Scientist: A lysine on a helix of our target, an anti-sigma factor antagonist from the Terrabacteria group, meets the starting minibinder through a salt bridge, a hydrogen bond and side-chain packing.

The target is: MIEFAVHTRADGVGVVVPQGRLNMVAARRLKDVLSELVAAGTARIVVDLAETTFLDSSGLGALIGGLKAARQAGGDLRIARPTPAVSSVFELTNLDRVLRARDSVEDAFDD

The starting binder is: MSEEELKAFARSTFRDFGRALEDDVESITAAEAIEAMKTPEKAEKLYEELRPILSKFGLGYLMDDPVKRRLAGLGLVDFLLERERERRQ

Modelled complex:
Amino acid sequence: MIEFAVHTRADGVGVVVPQGRLNMVAARRLKDVLSELVAAGTARIVVDLAETTFLDSSGLGALIGGLKAARQAGGDLRIARPTPAVSSVFELTNLDRVLRARDSVEDAFDD
Amino acid sequence: MSEEELKAFARSTFRDFGRALEDDVESITAAEAIEAMKTPEKAEKLYEELRPILSKFGLGYLMDDPVKRRLAGLGLVDFLLERERERRQ
């Protein structure tokens, strides 16, 4: 089972860190985690992919679902630190424009 | 990865998008989507229907790429057929 580190920063940004492979089972868990954060009032979310070794179509679906939920709550979902392999998946699906990857978790919402 | 493998991956991804956007595409039936995808002209009408739905979440640009939007339409058909089967059970 994939592990998810989840915490909320002092500024209110939710940080979700999937560890391992974002396959179908993990993607369902990720969707639930993101939904729970939004339901609890955490509408700005960064998903830190530094420890995500694999991302398939189910994982992408979970991220888009979380993006939808966060934006509906007035916030946003952003990506930090994808590996080159994961970045390639975003490019293959043309999702790199909406899932804007950041170099760091700390600065993900510093526009 | 071959071109066919890339297309299958993208189509599968867009099917999974349908699950995330289920409420937004509730009024679209599998039969309507299948009919729309039969010709490029009919598919264009579907793409223009999807664009405002996707734009609500910053995804409207997906309808600008002819290859990717066709895969998105086929993925939507896959999702709608899946939804239809679930509702019969």
């Amino acid at each position: 089972m994939i592990e998810f580190a989840v915490h909320t920063r002092a500024d209110g940004v939710g940080v979700v860190v999937p560890q391992g492979r974002l396959n179908m089972v993990a993607a369902r868990r990720l969707k639930d985690v993101l939904s729970e954060l939004v339901a609890a009032g955490t509408a700005r979310i960064v998903v830190d992919l530094a420890e995500t070794t694999f991302l398939d179509s189910s994982g992408l679906g979970a991220l888009i679902g979380g993006l939808k939920a966060a934006r509906q709550a007035g916030g946003d979902l952003r990506i930090a630190r994808p590996t080159p392999a994961v970045s390639s998946v975003f490019e293959l699906t043309n999702l790199d424009r909406v899932l804007r990857a950041r170099d760091s978790v700390e600065d993900a919402f510093d526009d | 990865m071959s071109e066919e493998e890339l297309k299958a991956f993208a189509r599968s991804t867009f099917r999974d998008f349908g699950r995330a956007l289920e409420d937004d595409v509730e009024s679209i039936t599998a039969a309507e989507a299948i009919e729309a995808m039969k010709t490029p002209e009919k598919a264009e009408k579907l793409y223009e229907e999807l664009r405002p739905i996707l734009s609500k979440f910053g995804l409207g640009y997906l309808m600008d790429d002819p290859v990717k939007r066709r895969l998105a339409g086929l993925g939507l058909v896959d999702f709608l057929l899946e939804r239809e089967r679930e509702r019969r059970q």

Colleague: That is target K68. The structures and binding effects here are all model predictions, and experiments might tell a different story. Each variant makes one swap in the binder and is compared with the template, the best design so far.

Scientist: In binder helix 1, F9 lies against target D56, L60, V89 and T93. What does F9->V do?

Colleague: It is predicted to weaken binding. No reliable pose emerges, but valine is probably too short to span that largely nonpolar patch.

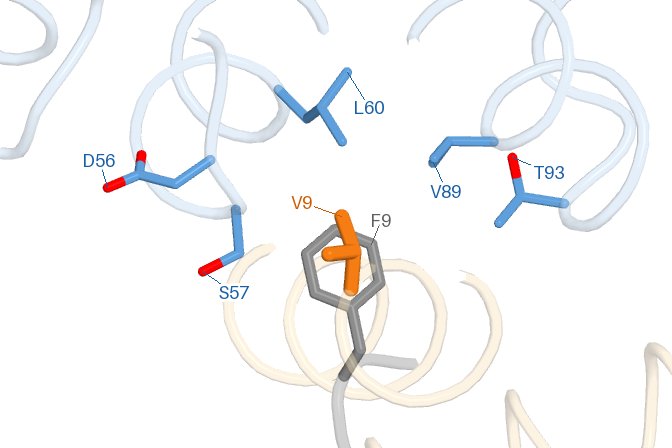
F9->V is shown with the old side chain gray, the new one orange, and target D56, S57, L60, V89 and T93 blue. Throughout, dashed lines are the polar contacts of just the one model drawn; the text follows the consensus of the predictions, so the two can differ.

Scientist: Further along that helix, L21 rests on target K68. How about L21->V?

Colleague: That variant underperforms in silico, and its placement is uncertain. Valine may fall short of the lysine's hydrocarbon stem.

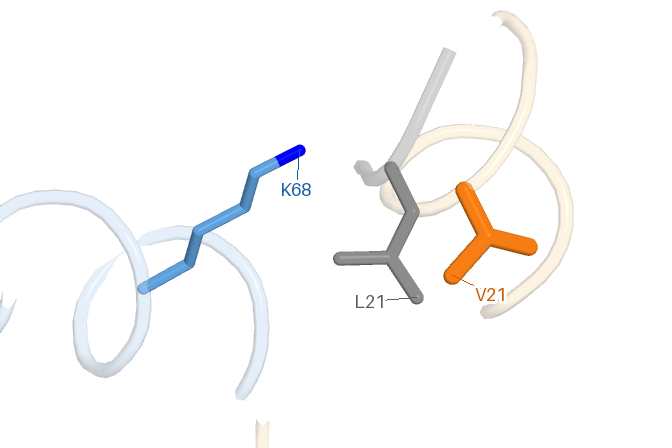
L21->V is shown beside target K68.

Scientist: And L21->W, at the same lysine contact?

Colleague: It is predicted to destabilize the complex. With no dependable structure, I can only suggest that tryptophan is too bulky there.

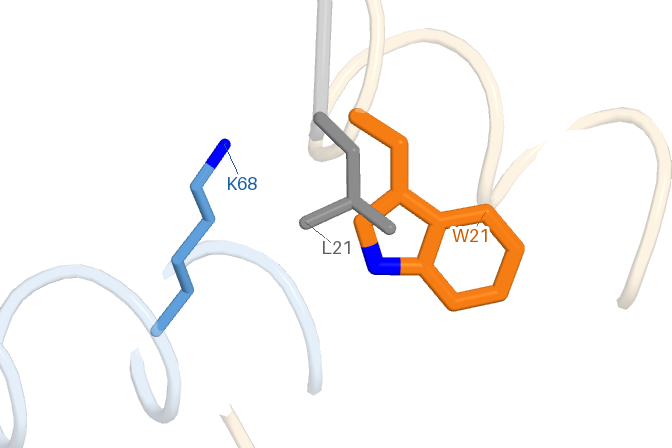
Target K68 appears next to L21->W.

Scientist: What about F9->H, on the patch around target L60 and V89?

Colleague: Binding is predicted to diminish, and the pose is unresolved. Histidine keeps a ring, but a smaller, more polar one that probably suits those greasy side chains less.

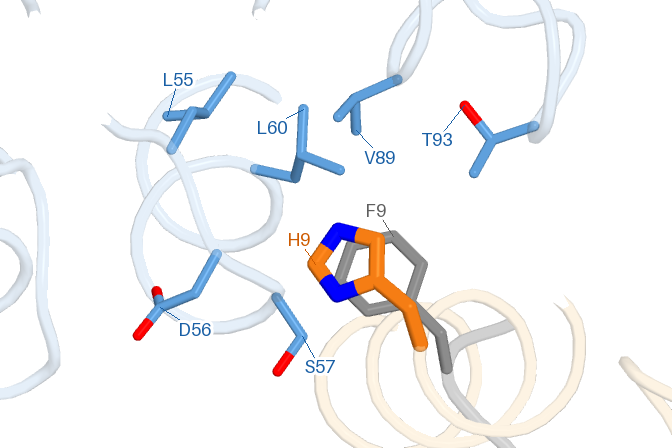
F9->H is shown among target L55, D56, S57, L60, V89 and T93.

Scientist: F14, also in helix 1, only grazes target T93. What happens with F14->T?

Colleague: It underperforms in silico, without a trustworthy pose. So faint a contact doesn't explain that; perhaps the ring supports the binder's own fold.

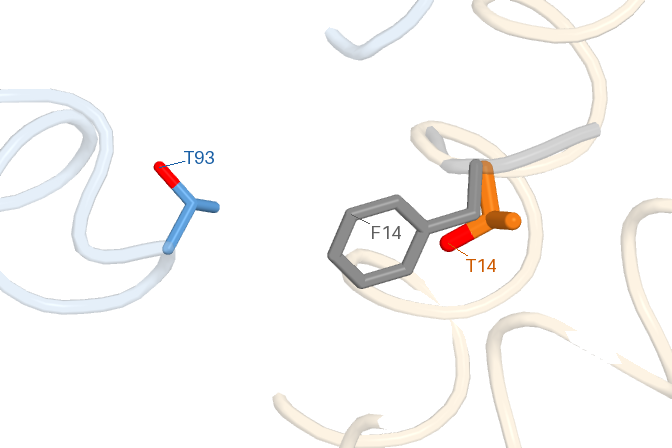
F14->T is shown near target T93.

Scientist: D24 in helix 1 forms the salt bridge with target K68. How does D24->N fare?

Colleague: The swap is predicted to weaken binding. The new contacts are uncertain, but asparagine is similar in size and neutral, which points to the lost charge.

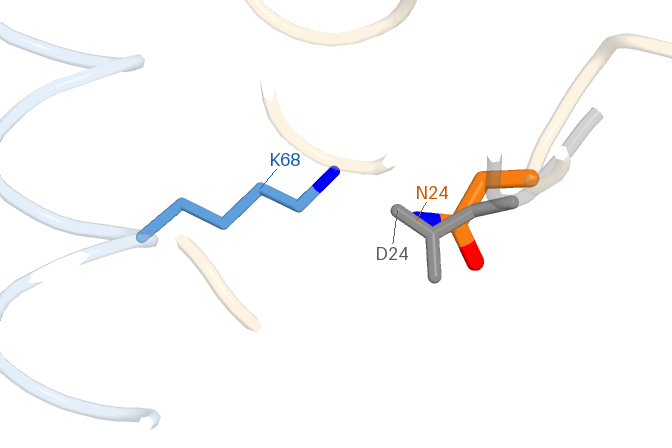
D24->N is laid onto the template's pose beside target K68.

Scientist: In binder helix 3, F57 leans on target K68 and Q72, with a backbone hydrogen bond to R71. And F57->R?

Colleague: The complex is predicted to be less stable, and no clear arrangement emerges. Arginine's positive charge may be unwelcome beside target K68 and R71.

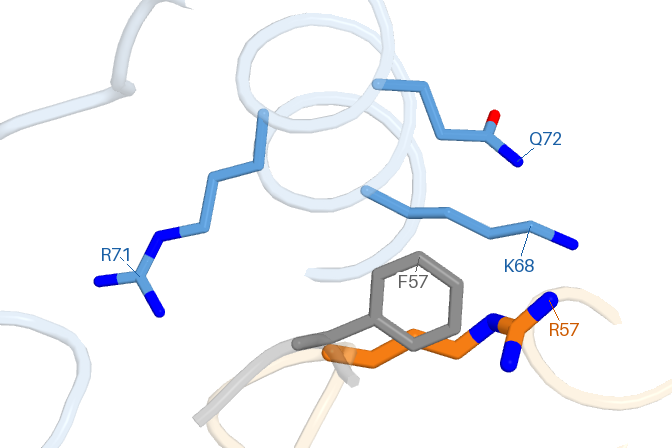
F57->R is overlaid on the template's pose, with target K68, R71 and Q72.

Scientist: T13 in helix 1 nestles against target S57, L60 and T93. What follows from T13->D?

Colleague: It is predicted to diminish binding. The geometry is in doubt, though burying a charge against target L60 would probably be costly.

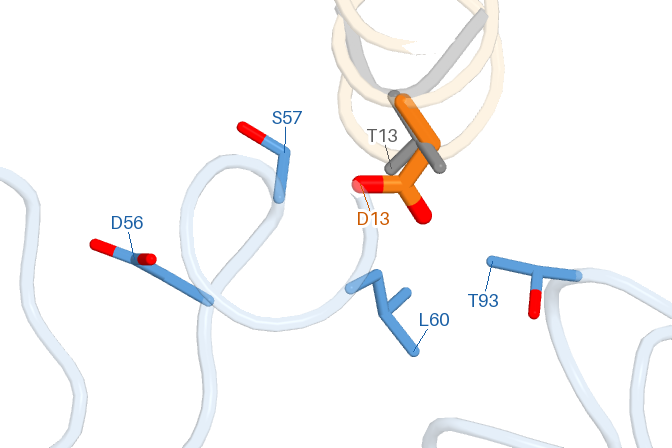
T13->D is placed on the template's pose, near target D56, S57, L60 and T93.

Scientist: A turn later, D16 touches target S57 and hydrogen-bonds to it. What about D16->H?

Colleague: It far outperforms the start in silico and becomes the template. H16 gives up the hydrogen bond and lies against both target S57 and S58. A ring may cover these serines better, while costing less than a carboxylate to draw out of water.

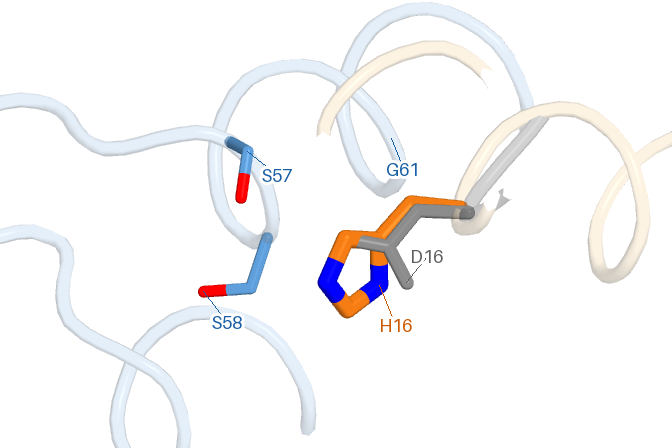
D16->H is shown with target S57, S58 and G61.

Scientist: A20 in helix 1 has a backbone hydrogen bond to target K68. How does A20->L do?

Colleague: It is predicted to weaken binding greatly. L20 just brushes target I64 and K68. Binder H16 gains contact with target G61 and a hydrogen bond to the S57 backbone, and binder R19 takes up a backbone bond to target K68. But binder D24 loses its salt bridge, and binder F57 its hold on target K68 and R71. The extra bulk seems to shift the interface.

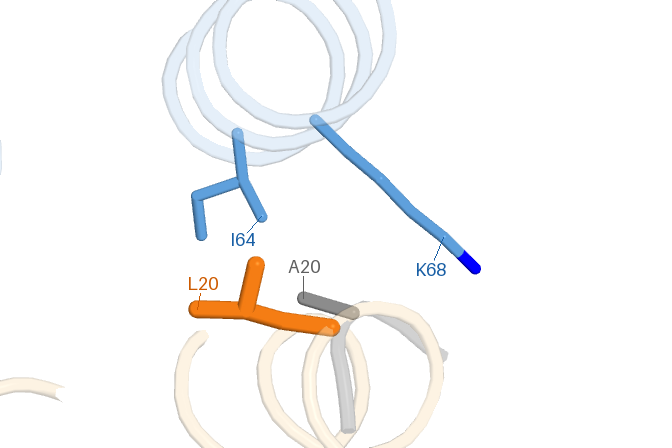
A20->L is shown by target I64 and K68, with the old binder laid onto the new pose.

Scientist: Back at binder L21, against target K68, what does L21->M do?

Colleague: It underperforms badly in silico and cannot be placed reliably. Taken with valine and tryptophan, that suggests leucine's particular shape matters beyond its greasiness.

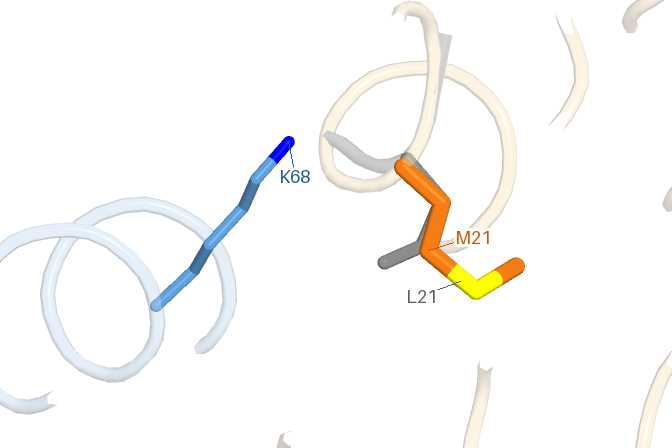
L21->M appears alongside target K68.

Scientist: And A20->E, where alanine has that backbone bond to target K68?

Colleague: It is predicted to destabilize the complex severely, leaving the pose unclear. Glutamate could in principle pair with lysine, but like leucine it may be too large for this spot.

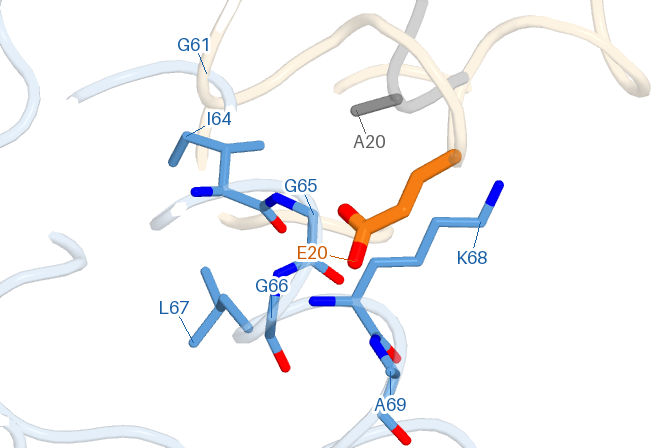
A20->E is laid onto the template's pose, near target G61, I64, G65 and K68.

Scientist: What of F57->Y, where the binder meets target K68, R71 and Q72?

Colleague: That is predicted to strengthen binding greatly, and it joins H16 in the template. Y57 keeps those contacts and adds a hydrogen bond to target Q72, while binder F17 gains contact with target G61. Tyrosine plausibly preserves the ring's fit while offering a hydroxyl to polar surroundings.

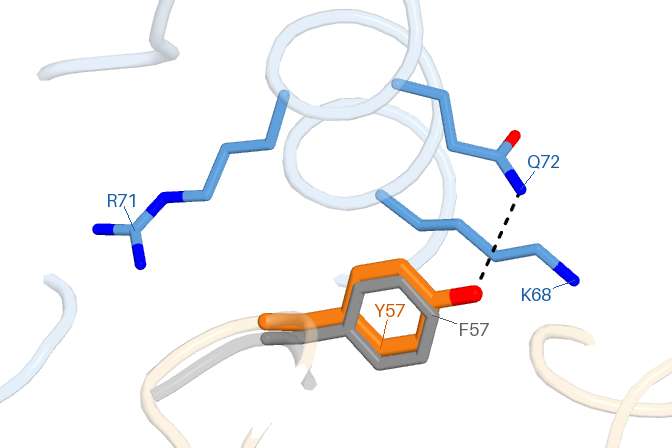
F57->Y is shown with target K68, R71 and Q72.

Scientist: Y61 in binder helix 4 sits against target loop residues N94 and R97, hydrogen-bonding to the N94 backbone. How about Y61->L?

Colleague: Predicted binding is about the same, so the template stays. L61 touches target V98 instead. Binder A20 reaches target I64 and binder D65 hydrogen-bonds to target N94, while binder Y57 stops packing against target Q72. Gains and losses may cancel.

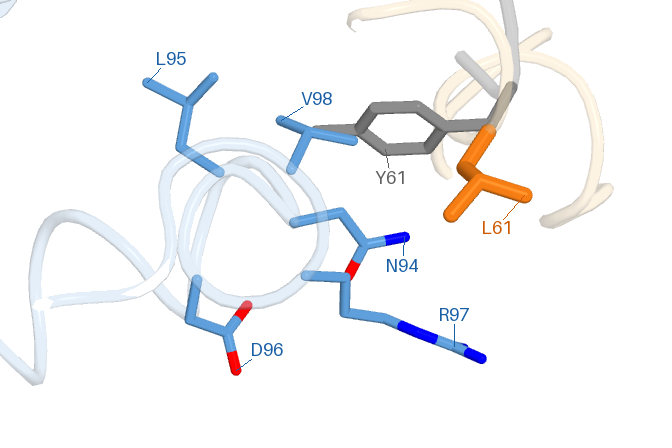
Y61->L is shown beside target N94 through V98.

Scientist: And Y61->V, replacing the same contacts with target N94 and R97?

Colleague: It performs about level with the template in silico and isn't kept. V61 touches target R97, and target S57 trades its hydrogen bond with binder S12 for bonds with binder F9 and T13. The tyrosine's bond to the loop appears dispensable.

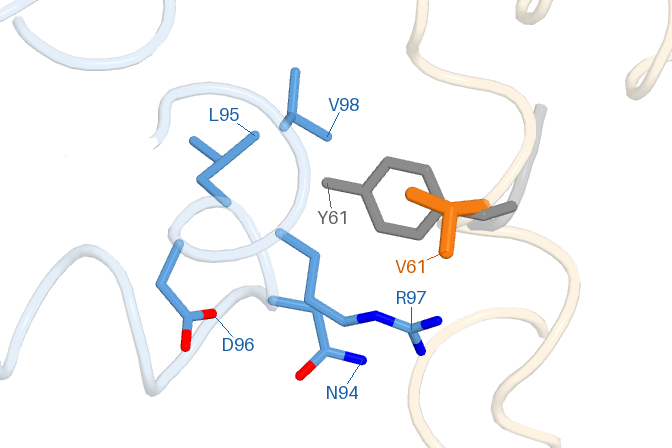
Target N94 through V98 are drawn with Y61->V.

Scientist: Binder F9 now covers target D56, S57, L60, V89 and T93. What does F9->L do?

Colleague: Binding is predicted to diminish sharply. L9 retains only target S57 and T93, although the binder's own K68 picks up target N94. As with valine and histidine, the likely problem is losing a broad, nonpolar ring.

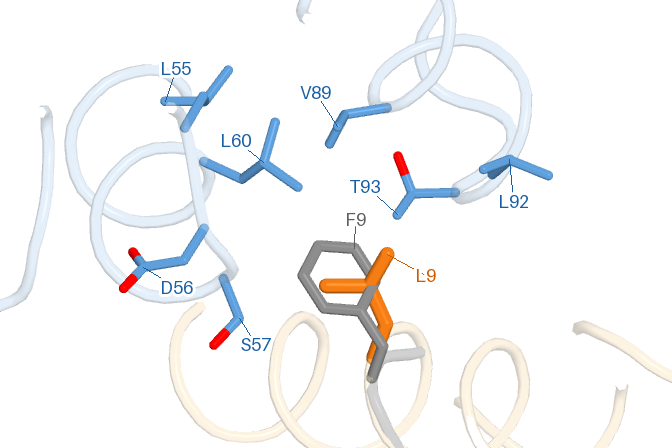
F9->L is shown among target D56, S57, L60, V89 and T93.

Scientist: Binder H16 lies over target S57 and S58. What about H16->W?

Colleague: The complex's predicted stability hardly changes, so histidine stays. W16 keeps both serines and reaches target M24. Either ring seems to cover the serines adequately, with the longer reach adding little.

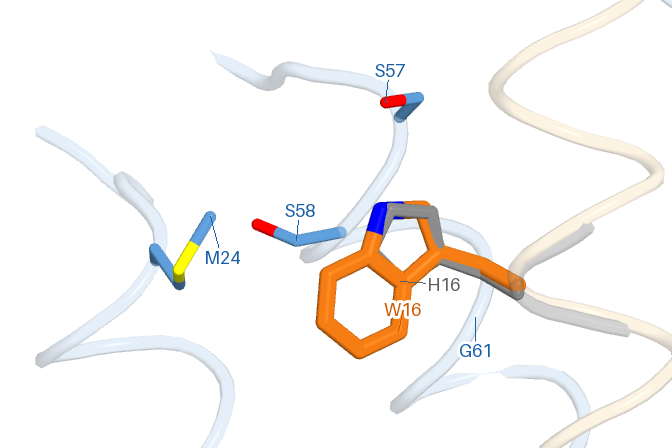
H16->W is shown with target M24, S57, S58 and G61.

Scientist: A10 in helix 1 has no lasting contact with the target. And A10->T?

Colleague: It is predicted to boost binding and is carried forward. T10 skims target L92 and T93, and the binder's K68, in helix 5, settles against target T93 and N94, while binder Y57 loses its packing against target Q72. Threonine's own touch is light, so the benefit may be indirect.

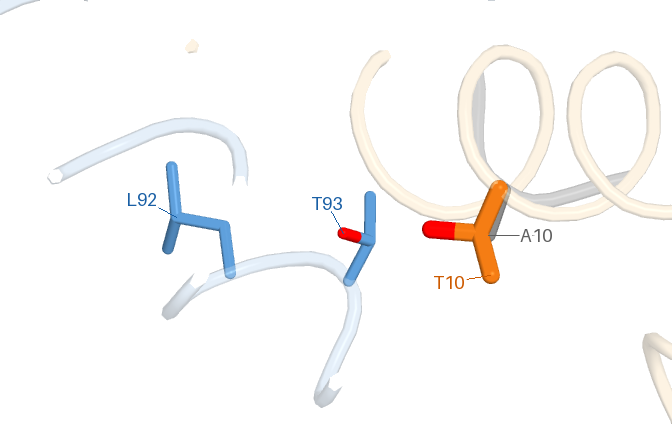
A10->T is shown near target L92 and T93.

Scientist: Which design comes out best overall?

Colleague: The one carrying A10->T, D16->H and F57->Y, which far outperforms the start in silico and has a confidently modelled interface.

Its sequence is: MSEEELKAFTRSTFRHFGRALEDDVESITAAEAIEAMKTPEKAEKLYEELRPILSKYGLGYLMDDPVKRRLAGLGLVDFLLERERERRQ

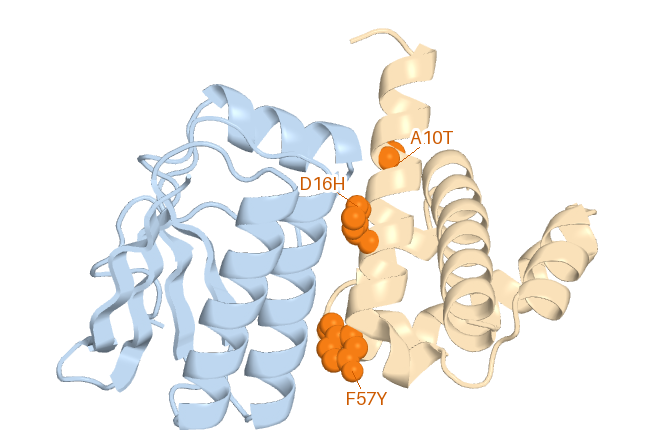
The whole final complex shows the target pale blue, the binder pale orange, and side chains that differ from the start as orange spheres.

Scientist: So what does this target want from a binder?

Colleague: The predictions favor a helix presenting phenylalanine at binder position 9 to target L60, V89 and T93, threonines at 10 and 13, and a ring, histidine or tryptophan, at 16 over the target's serines. Binder F14 is worth keeping too. Around target K68, they favor the binder's small A20, leucine at 21, a negative charge at 24 and tyrosine at 57, although the tyrosine's bond to target Q72 is absent from the final model.

Binder L6, F17, L59 and L62 supply further nonpolar contacts, untested by swaps, while position 61 accepts tyrosine, leucine or valine. The predictions argue against smaller or more polar residues at binder position 9, aspartate at 13 or 16, bulk at 20, reshaping 21, neutralizing 24 and arginine at 57.